Student: What is the target?

Tutor: It is an HTH IS408-type domain-containing protein from a Clostridiales bacterium, or possibly one domain of it. Its site combines a helical face with a loop rich in basic residues. Every effect we discuss comes from computed structures and rankings, and none is confirmed by experiment.

Student: The target sequence is: MSKVKEILRLKFDAGLSLRDIAASCNCGKSTVDDVLRRAQNAKISWPCDLNDKELLSLIYPPAEVRKVAAEPDLNYIFSEMKRKHVTLMLLWEEYKRDNPDGLMYTQFCERYRSFKKTNQISCILNIKPESQCR

The starting minibinder, 88 residues long, is: FHINFSEIKTAKEGRRKVNELFREFAREFKREYREEYGGDDEDSNRDLRDMLRMNYEDMLRLVNDYFEDGEDGEDLRDIFDDIIDDIL

A model of the two together, with the target as the first chain:
């Protein structure tokens, strides 16, 4: 039985709380909540006669066209954040304009946060790839 | 997120406006974050708080840049913490 199907069974047959379902399925509470929300959005009823593959496809529908999201230039972003009037949101808007299929803002922020954490060095080496400006 | 500086005469008013706008931004950001990464454990909440702080500081910086200066804002750290405690 797939994890998705087990989550649905525990919710509807056993009536367990999100915490208890998460513990039973060995996954996060938000994962359980996400599955339940997606099932509601897909109007999946229980008991359901779909096989595991069909159910999984409704919960996590494949994108019709998949593109690898362009990686943001995190060194450039770090350097630009030092400039007056420049915010992470502004840089994301510029990135997204050039890469319409690129990262959503929450993903962009997480990449920048991870970059800063992983690169413990406050690196000045790539200060101004385009201009020293003024 | 949008700040209309034409209505705002002082940095204090600007920071107050930021606090109002940031509350809605933070709720939307949290919702989208949870949809994408699916967590509300301590590690996820710490990461989310870090990202929200980055955005809050950006918004405050826009105000301070517009009015040429702002206070260091010990009150602003407390305000951020109160907002985040209500949201997370």
């Amino acid at each position: 039985m797939s994890k998705v199907k087990e989550i649905l069974r525990l919710k509807f047959d056993a009536g367990l709380s999100l915490r208890d379902i998460a513990a039973s399925c060995n996954c996060g509470k938000s994962t359980v909540d996400d599955v339940l929300r997606r099932a509601q959005n897909a109007k999946i009823s229980w008991p359901c006669d779909l096989n595991d593959k069909e159910l999984l496809s409704l919960i996590y529908p494949p994108a019709e066209v998949r593109k690898v999201a362009a990686e943001p230039d995190l060194n450039y972003i770090f350097s630009e954040m030092k400039r007056k009037h420049v915010t992470l949101m502004l840089l994301w808007e510029e990135y997204k304009r050039d890469n319409p299929d690129g990262l959503m803002y929450t993903q962009f922020c997480e990449r920048y946060r991870s970059f800063k954490k992983t690169n413990q060095i406050s690196c000045i080496l790539n200060i101004k790839p385009e201009s020293q400006c003024r | 997120f949008h700040i209309n500086f034409s209505e705002i005469k002082t940095a204090k008013e600007g920071r107050r406006k930021v606090n109002e706008l940031f509350r809605e931004f933070a709720r939307e950001f949290k919702r989208e974050y949870r949809e994408e990464y699916g967590g509300d454990d301590e590690d996820s909440n710490r990461d989310l708080r870090d990202m929200l702080r980055m955005n809050y500081e950006d918004m405050l910086r826009l105000v301070n840049d517009y009015f040429e200066d702002g206070e260091d804002g010990e009150d602003l750290r407390d305000i951020f913490d109160d907002i985040i405690d209500d949201i997370l």

How do they meet?

Tutor: Binder helices 1 and 2 lie against the target's helical face, from Y105 to R113. Helix 2 continues along the target's loop, from K84 to T87.

Student: Is there any binding penalty from E32P with D40E?

Tutor: Yes, a predicted penalty. Binder position 32 goes from grazing the target's T106 to packing against it, and E40, in a loop, gains a hydrogen bond to the target's Y60. These gains don't explain the decline, though proline may strain helix 1. The starting design remains the running best.

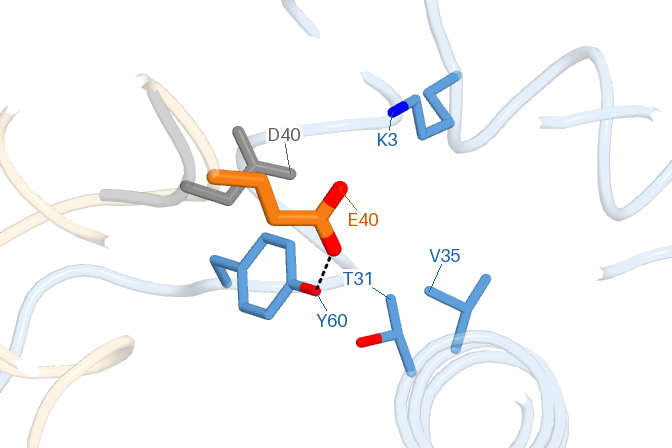
D40E is shown near target K3, T31, V35 and Y60, with the old side chain gray, the new one orange and target residues blue. Only one of the repeated predictions is pictured each time, with dashes for its possible hydrogen bonds; the text counts only contacts that most of the models share.

Student: Will G38T, M54I and D58R let the binder engage the target more strongly?

Tutor: No, far less strongly, by prediction, and no reliable pose emerges. Originally, binder M54 rests on target Y112, while D58 touches target T87 and hydrogen-bonds to the backbone of L88. Arginine cannot accept a hydrogen bond as aspartate does, but M54I or the loop substitution could also be responsible.

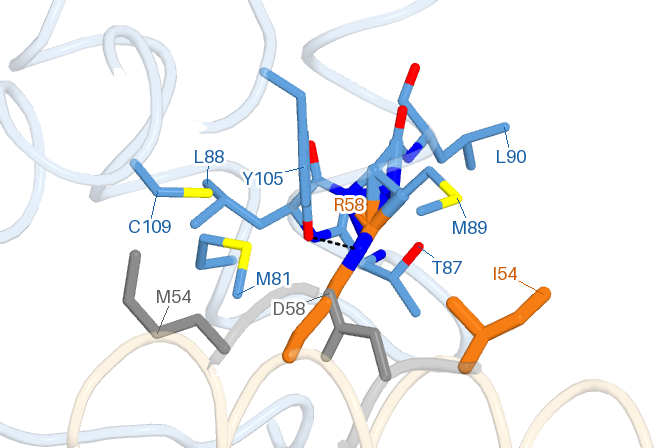
D58R and M54I are shown near target T87, L88, Y105 and C109.

Student: Would M51H, D58K and L62T make the binder better?

Tutor: Probably not; it looks far worse, with no dependable placement. Binder M51 normally lies against target C109, E110 and R113, and L62 against H85 and T87. Both hydrophobic side chains become more polar while position 58 reverses charge, so the causes are entangled.

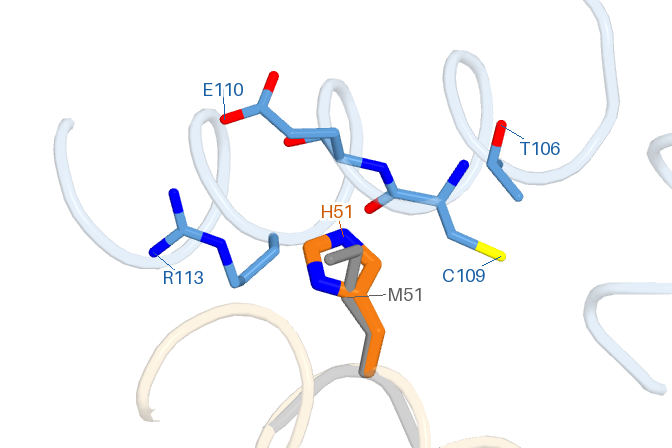
M51H is overlaid on the earlier pose beside target T106, C109, E110 and R113.

Student: Is the D58N, D65Q version a better binder than the running best?

Tutor: No, it is predicted to be much poorer, and its pose is uncertain. Binder D58 and D65 hydrogen-bond to the target backbone at L88 and H85. Amides keep the polarity but lose the charge, which may matter beside this basic loop.

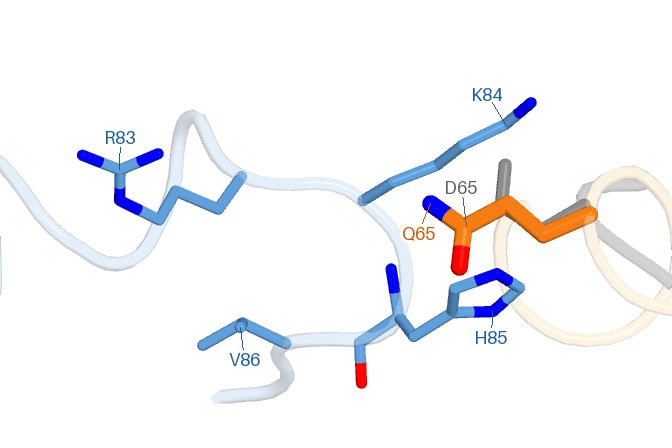
D65Q is overlaid on the earlier pose beside target R83, K84, H85 and V86.

Student: Is the G39K, R46N, D47H variant worth synthesizing for tighter binding?

Tutor: Probably not; predicted binding looks about unchanged. Binder N46 removes a positive charge near target K117, and K39 only brushes the target. H47 touches target E110 and R113 but gives up aspartate's salt bridge to R113. Gains and losses may cancel.

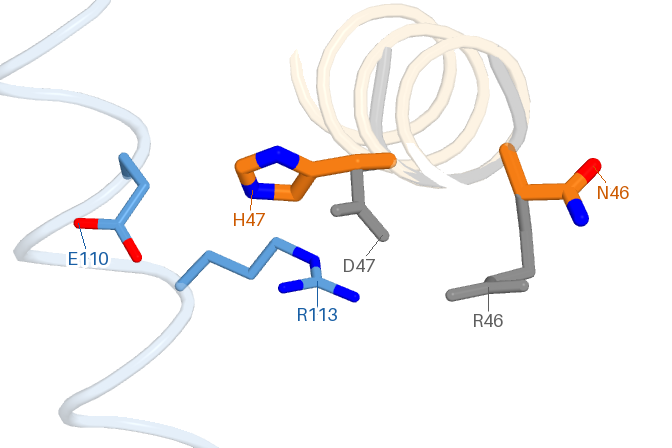
D47H and R46N are shown with target E110 and R113.

Student: Do E35R and E36P carry a binding penalty?

Tutor: None is predicted, and no bonus either. Binder position 35 loses a faint contact with target R38, and position 36 loses its hydrogen bond to Q107. The pose shifts and binder D50 forms a salt bridge with target R113, perhaps compensating.

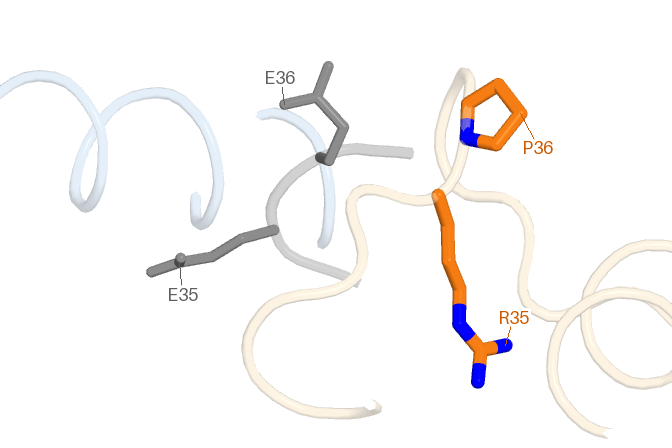
E36P and E35R are shown with no target residue close enough to draw.

Student: Will M51V with L62E strengthen engagement?

Tutor: No, the prediction is much weaker binding, without a credible pose. Valine is shorter than the methionine spanning target C109, E110 and R113, and glutamate puts a charge where leucine covers target H85 and T87. Either could undermine helix 2's packing.

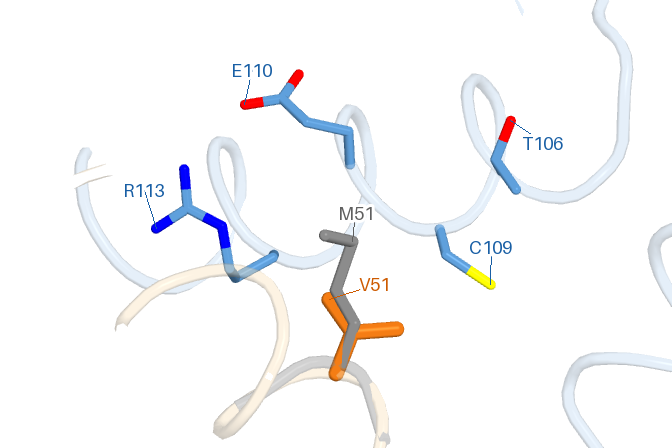
M51V is overlaid on the earlier pose beside target T106, C109, E110 and R113.

Student: Would E35R with D65S improve the binder?

Tutor: Probably not; it looks about the same. The pose moves, and binder R35 has no lasting contact. S65 merely skims target K84 and H85, losing aspartate's backbone hydrogen bond. That bond seems dispensable here, which casts more suspicion on D58N in the earlier pair.

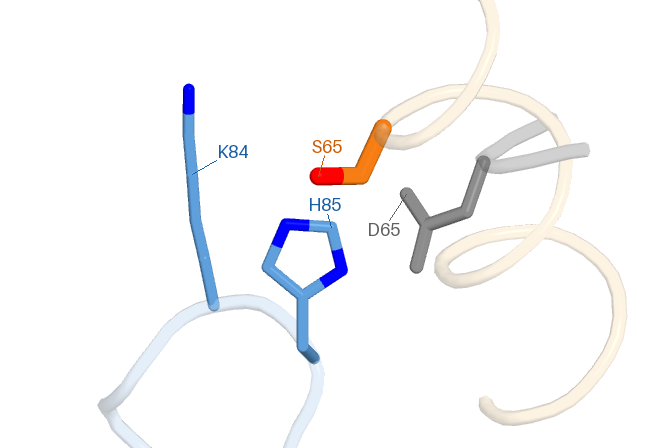
D65S is shown beside target K84 and H85.

Student: Does the F29R, E32K, R46Y version beat the running best?

Tutor: No, it is a far poorer binder in the prediction, with no trustworthy pose. Binder F29 normally packs against target Y105, T106 and C109. Replacing that ring with a charged chain is a plausible cause, though positions 32 and 46, near target T106 and K117, change too.

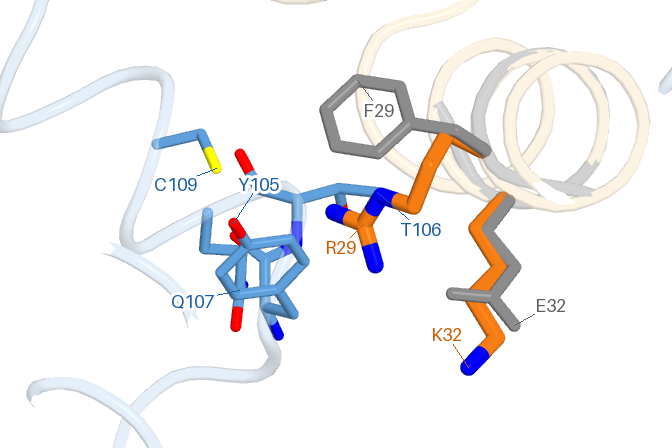
F29R and E32K are overlaid on the earlier pose beside target Y105, T106, Q107 and C109.

Student: Is H2F, D40E and D47T a combination worth making?

Tutor: Probably not; expected binding hardly changes. Binder positions 2 and 40 hold no steady contact before or after. T47 still touches target R113, and in a shifted pose binder D50 takes over the salt bridge. Position 47 apparently need not be acidic.

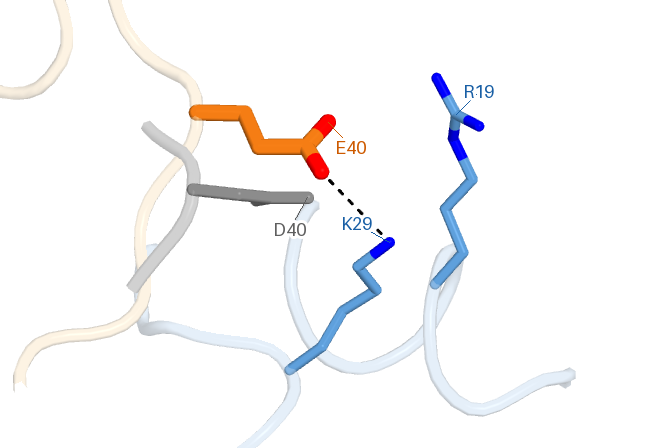
D40E is shown with target R19 and K29.

Student: Any penalty from F25Y with M54Q?

Tutor: Yes, predicted binding suffers. Binder position 25 trades packing on target Y105 for a hydrogen bond to it, and position 54 trades packing on Y112 for a hydrogen bond to K116. Binder N55 also stops packing on Y105. Exposed hydrogen bonds compete with water, so they may not repay the lost hydrophobic contact.

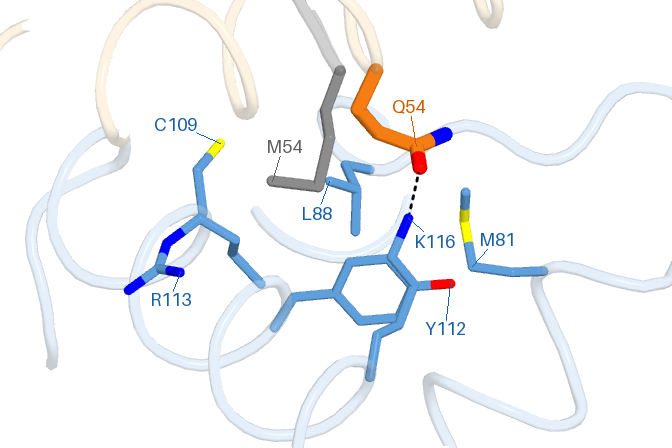
M54Q is shown with target M81, L88, C109, Y112, R113 and K116.

Student: Will D47Y, D50Y and D58V give a stronger hold?

Tutor: No, a far weaker one is predicted, and the binder has no convincing placement. The tyrosines remove both acids near target R113, and valine's side chain cannot hydrogen-bond to the target's L88 backbone. Every variant replacing D58 has fared this badly, though always with other substitutions.

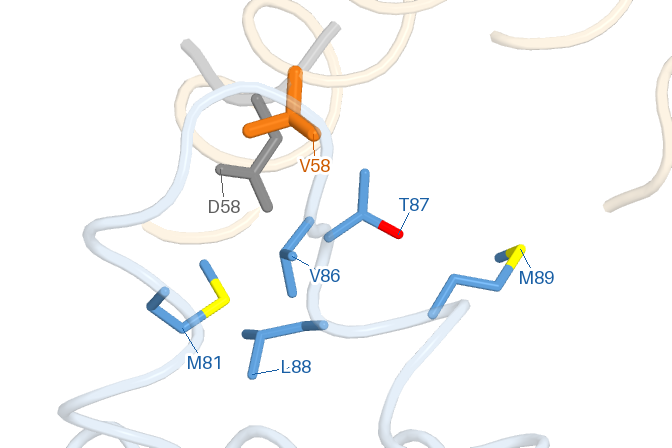
D58V is shown with target M81, V86, T87, L88 and M89.

Student: Would R61K, D65E and I87V make the binder better?

Tutor: Probably, yes; predicted binding improves. Binder R61 hydrogen-bonds to the target backbone at V86, whereas K61 also reaches the backbone of M81 and R83 and packs on K84. Its compact ammonium group may fit well among the loop's carbonyls. The longer E65 keeps the bond to the target's H85 backbone and adds one to its side chain. In helix 3, binder position 87 gains backbone hydrogen bonds to target S30 and T31. No substitution can take sole credit, and all three carry into the new running best.

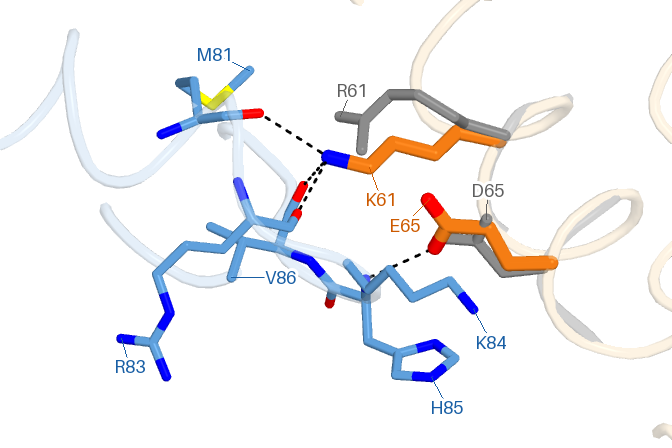
R61K and D65E are shown with target M81, R83, K84, H85 and V86.

Student: Is the F1P, H2P version a better binder than that?

Tutor: Yes, it is predicted to be better, so both prolines stay in the running best. Neither position contacts the target steadily, before or after. Elsewhere, binder R27 settles against target S30, the backbone of binder R31 hydrogen-bonds to target R38, and binder E36 forms a salt bridge with target R66. The effect seems indirect, and the contacts don't reveal its cause.

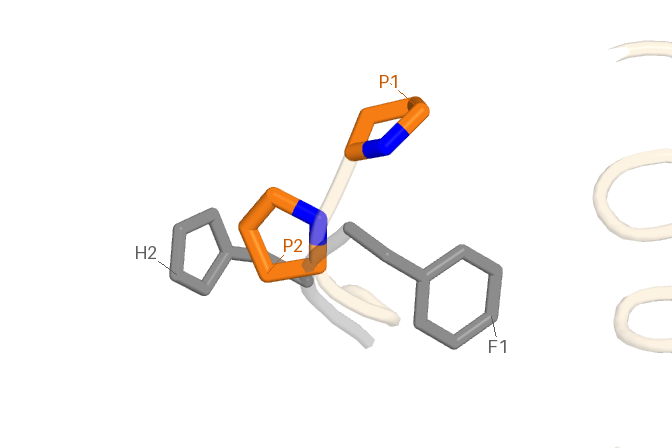
F1P and H2P are shown with no target residue close enough to draw.

Student: Is the R31M, N55Q variant worth synthesizing?

Tutor: No, its predicted binding is weaker. M31 removes a like-charge pairing with target R37, but also loses the packing there and the bond to target R38. Binder Q55 keeps the hydrogen bond to target Y105 without asparagine's packing. The pose shifts, and helix 1 loses contacts with target S30, T31 and Y60.

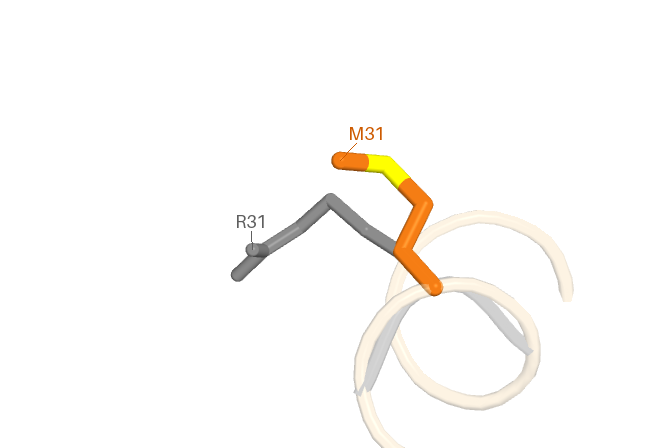
R31M is shown with no target residue close enough to draw.

Student: Is there a binding cost to E35M, L62I and V87A?

Tutor: Yes, the prediction shows a cost. Binder I62 keeps target T87 but loses H85, perhaps because it branches closer to the backbone than leucine. A87 loses the bonds to target S30 and T31, and M35 loses glutamate's glancing contacts. The pose also shifts, so the blame is hard to assign.

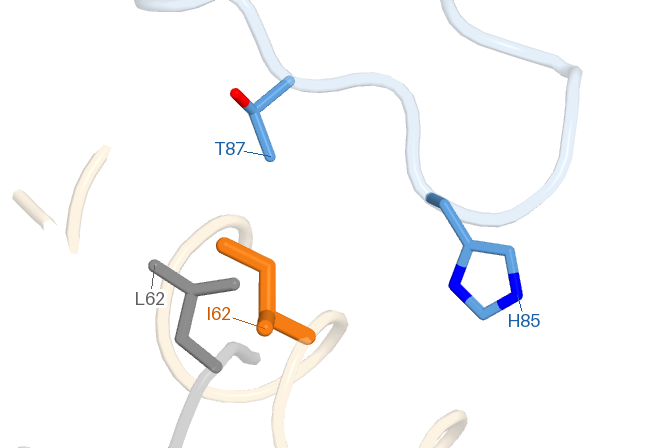
L62I is shown beside target H85 and T87.

Student: Will M51L, E65D and E68D let it engage more strongly?

Tutor: No, less strongly, as modelled. Binder L51 touches the same target residues as methionine, and D68 gains a salt bridge to target K84. However, D65 loses the bond to the target's H85 side chain, and binder L62 slips off that ring. The weakened hold on H85 may outweigh the gain.

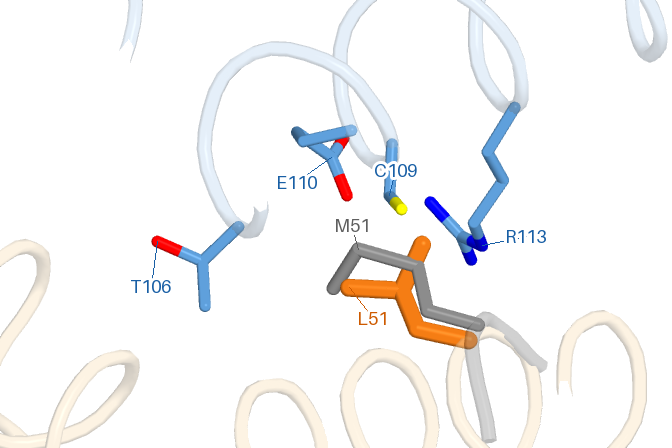
M51L is shown with target T106, C109, E110 and R113.

Student: Would E35I, E65S and V87I make it better?

Tutor: Probably not; it looks worse. Binder I35 grazes the target much as glutamate does, but S65 loses both hydrogen bonds to target H85. Binder I87 keeps the bond to target T31 and loses the one to S30. Serine at 65 is tolerated in place of aspartate earlier, so it may simply forfeit what glutamate adds.

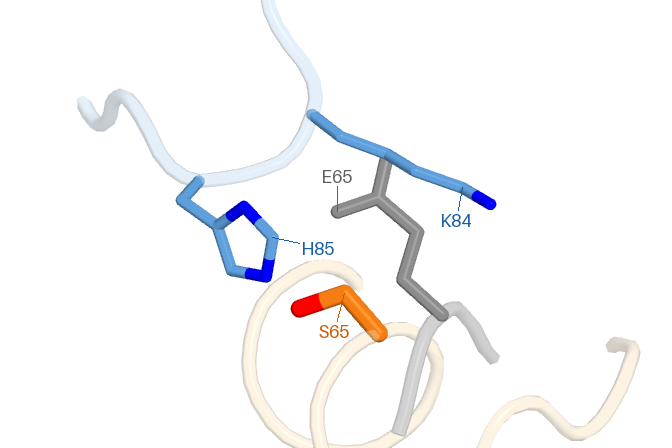
E65S is shown beside target K84 and H85.

Student: Which design is best overall?

Tutor: The one with F1P, H2P, R61K, D65E and I87V. Its predicted binding is far better than the starting design's, and its modelled interface is confident.

Its sequence is: PPINFSEIKTAKEGRRKVNELFREFAREFKREYREEYGGDDEDSNRDLRDMLRMNYEDMLKLVNEYFEDGEDGEDLRDIFDDIIDDVL

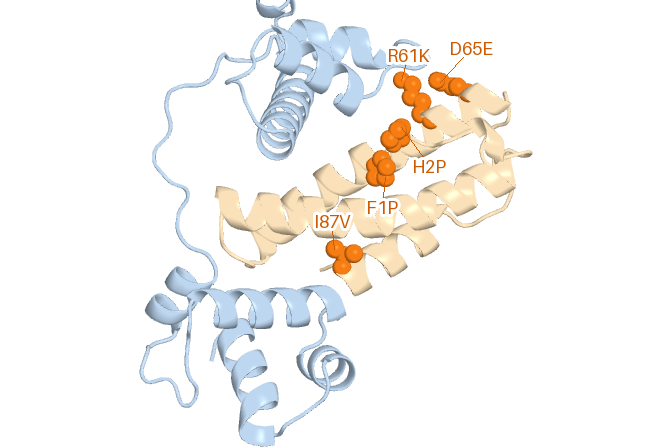
The final complex shows the target pale blue, the binder pale orange and the side chains that differ from the start as orange spheres.

Student: So what does this target want from a binder?

Tutor: The predictions favor hydrophobic packing on its helical face: aromatic F25 and F29 against target Y105, and flexible M51 and M54 across target C109 to R113, with N55 bonding to Y105. Along the target's loop, they favor aspartate at binder position 58, lysine at 61, leucine at 62 and glutamate at 65, with the charged side chains bonding to its backbone. Valine at 87 and prolines at 1 and 2 accompany added contacts around target S30, while binder positions 46 and 47 seem more forgiving.

Because the substitutions come in groups, these preferences are inferences. The predictions argue against replacing D58, making the packing residues polar, shortening E65, or trading hydrophobic contact for an exposed hydrogen bond.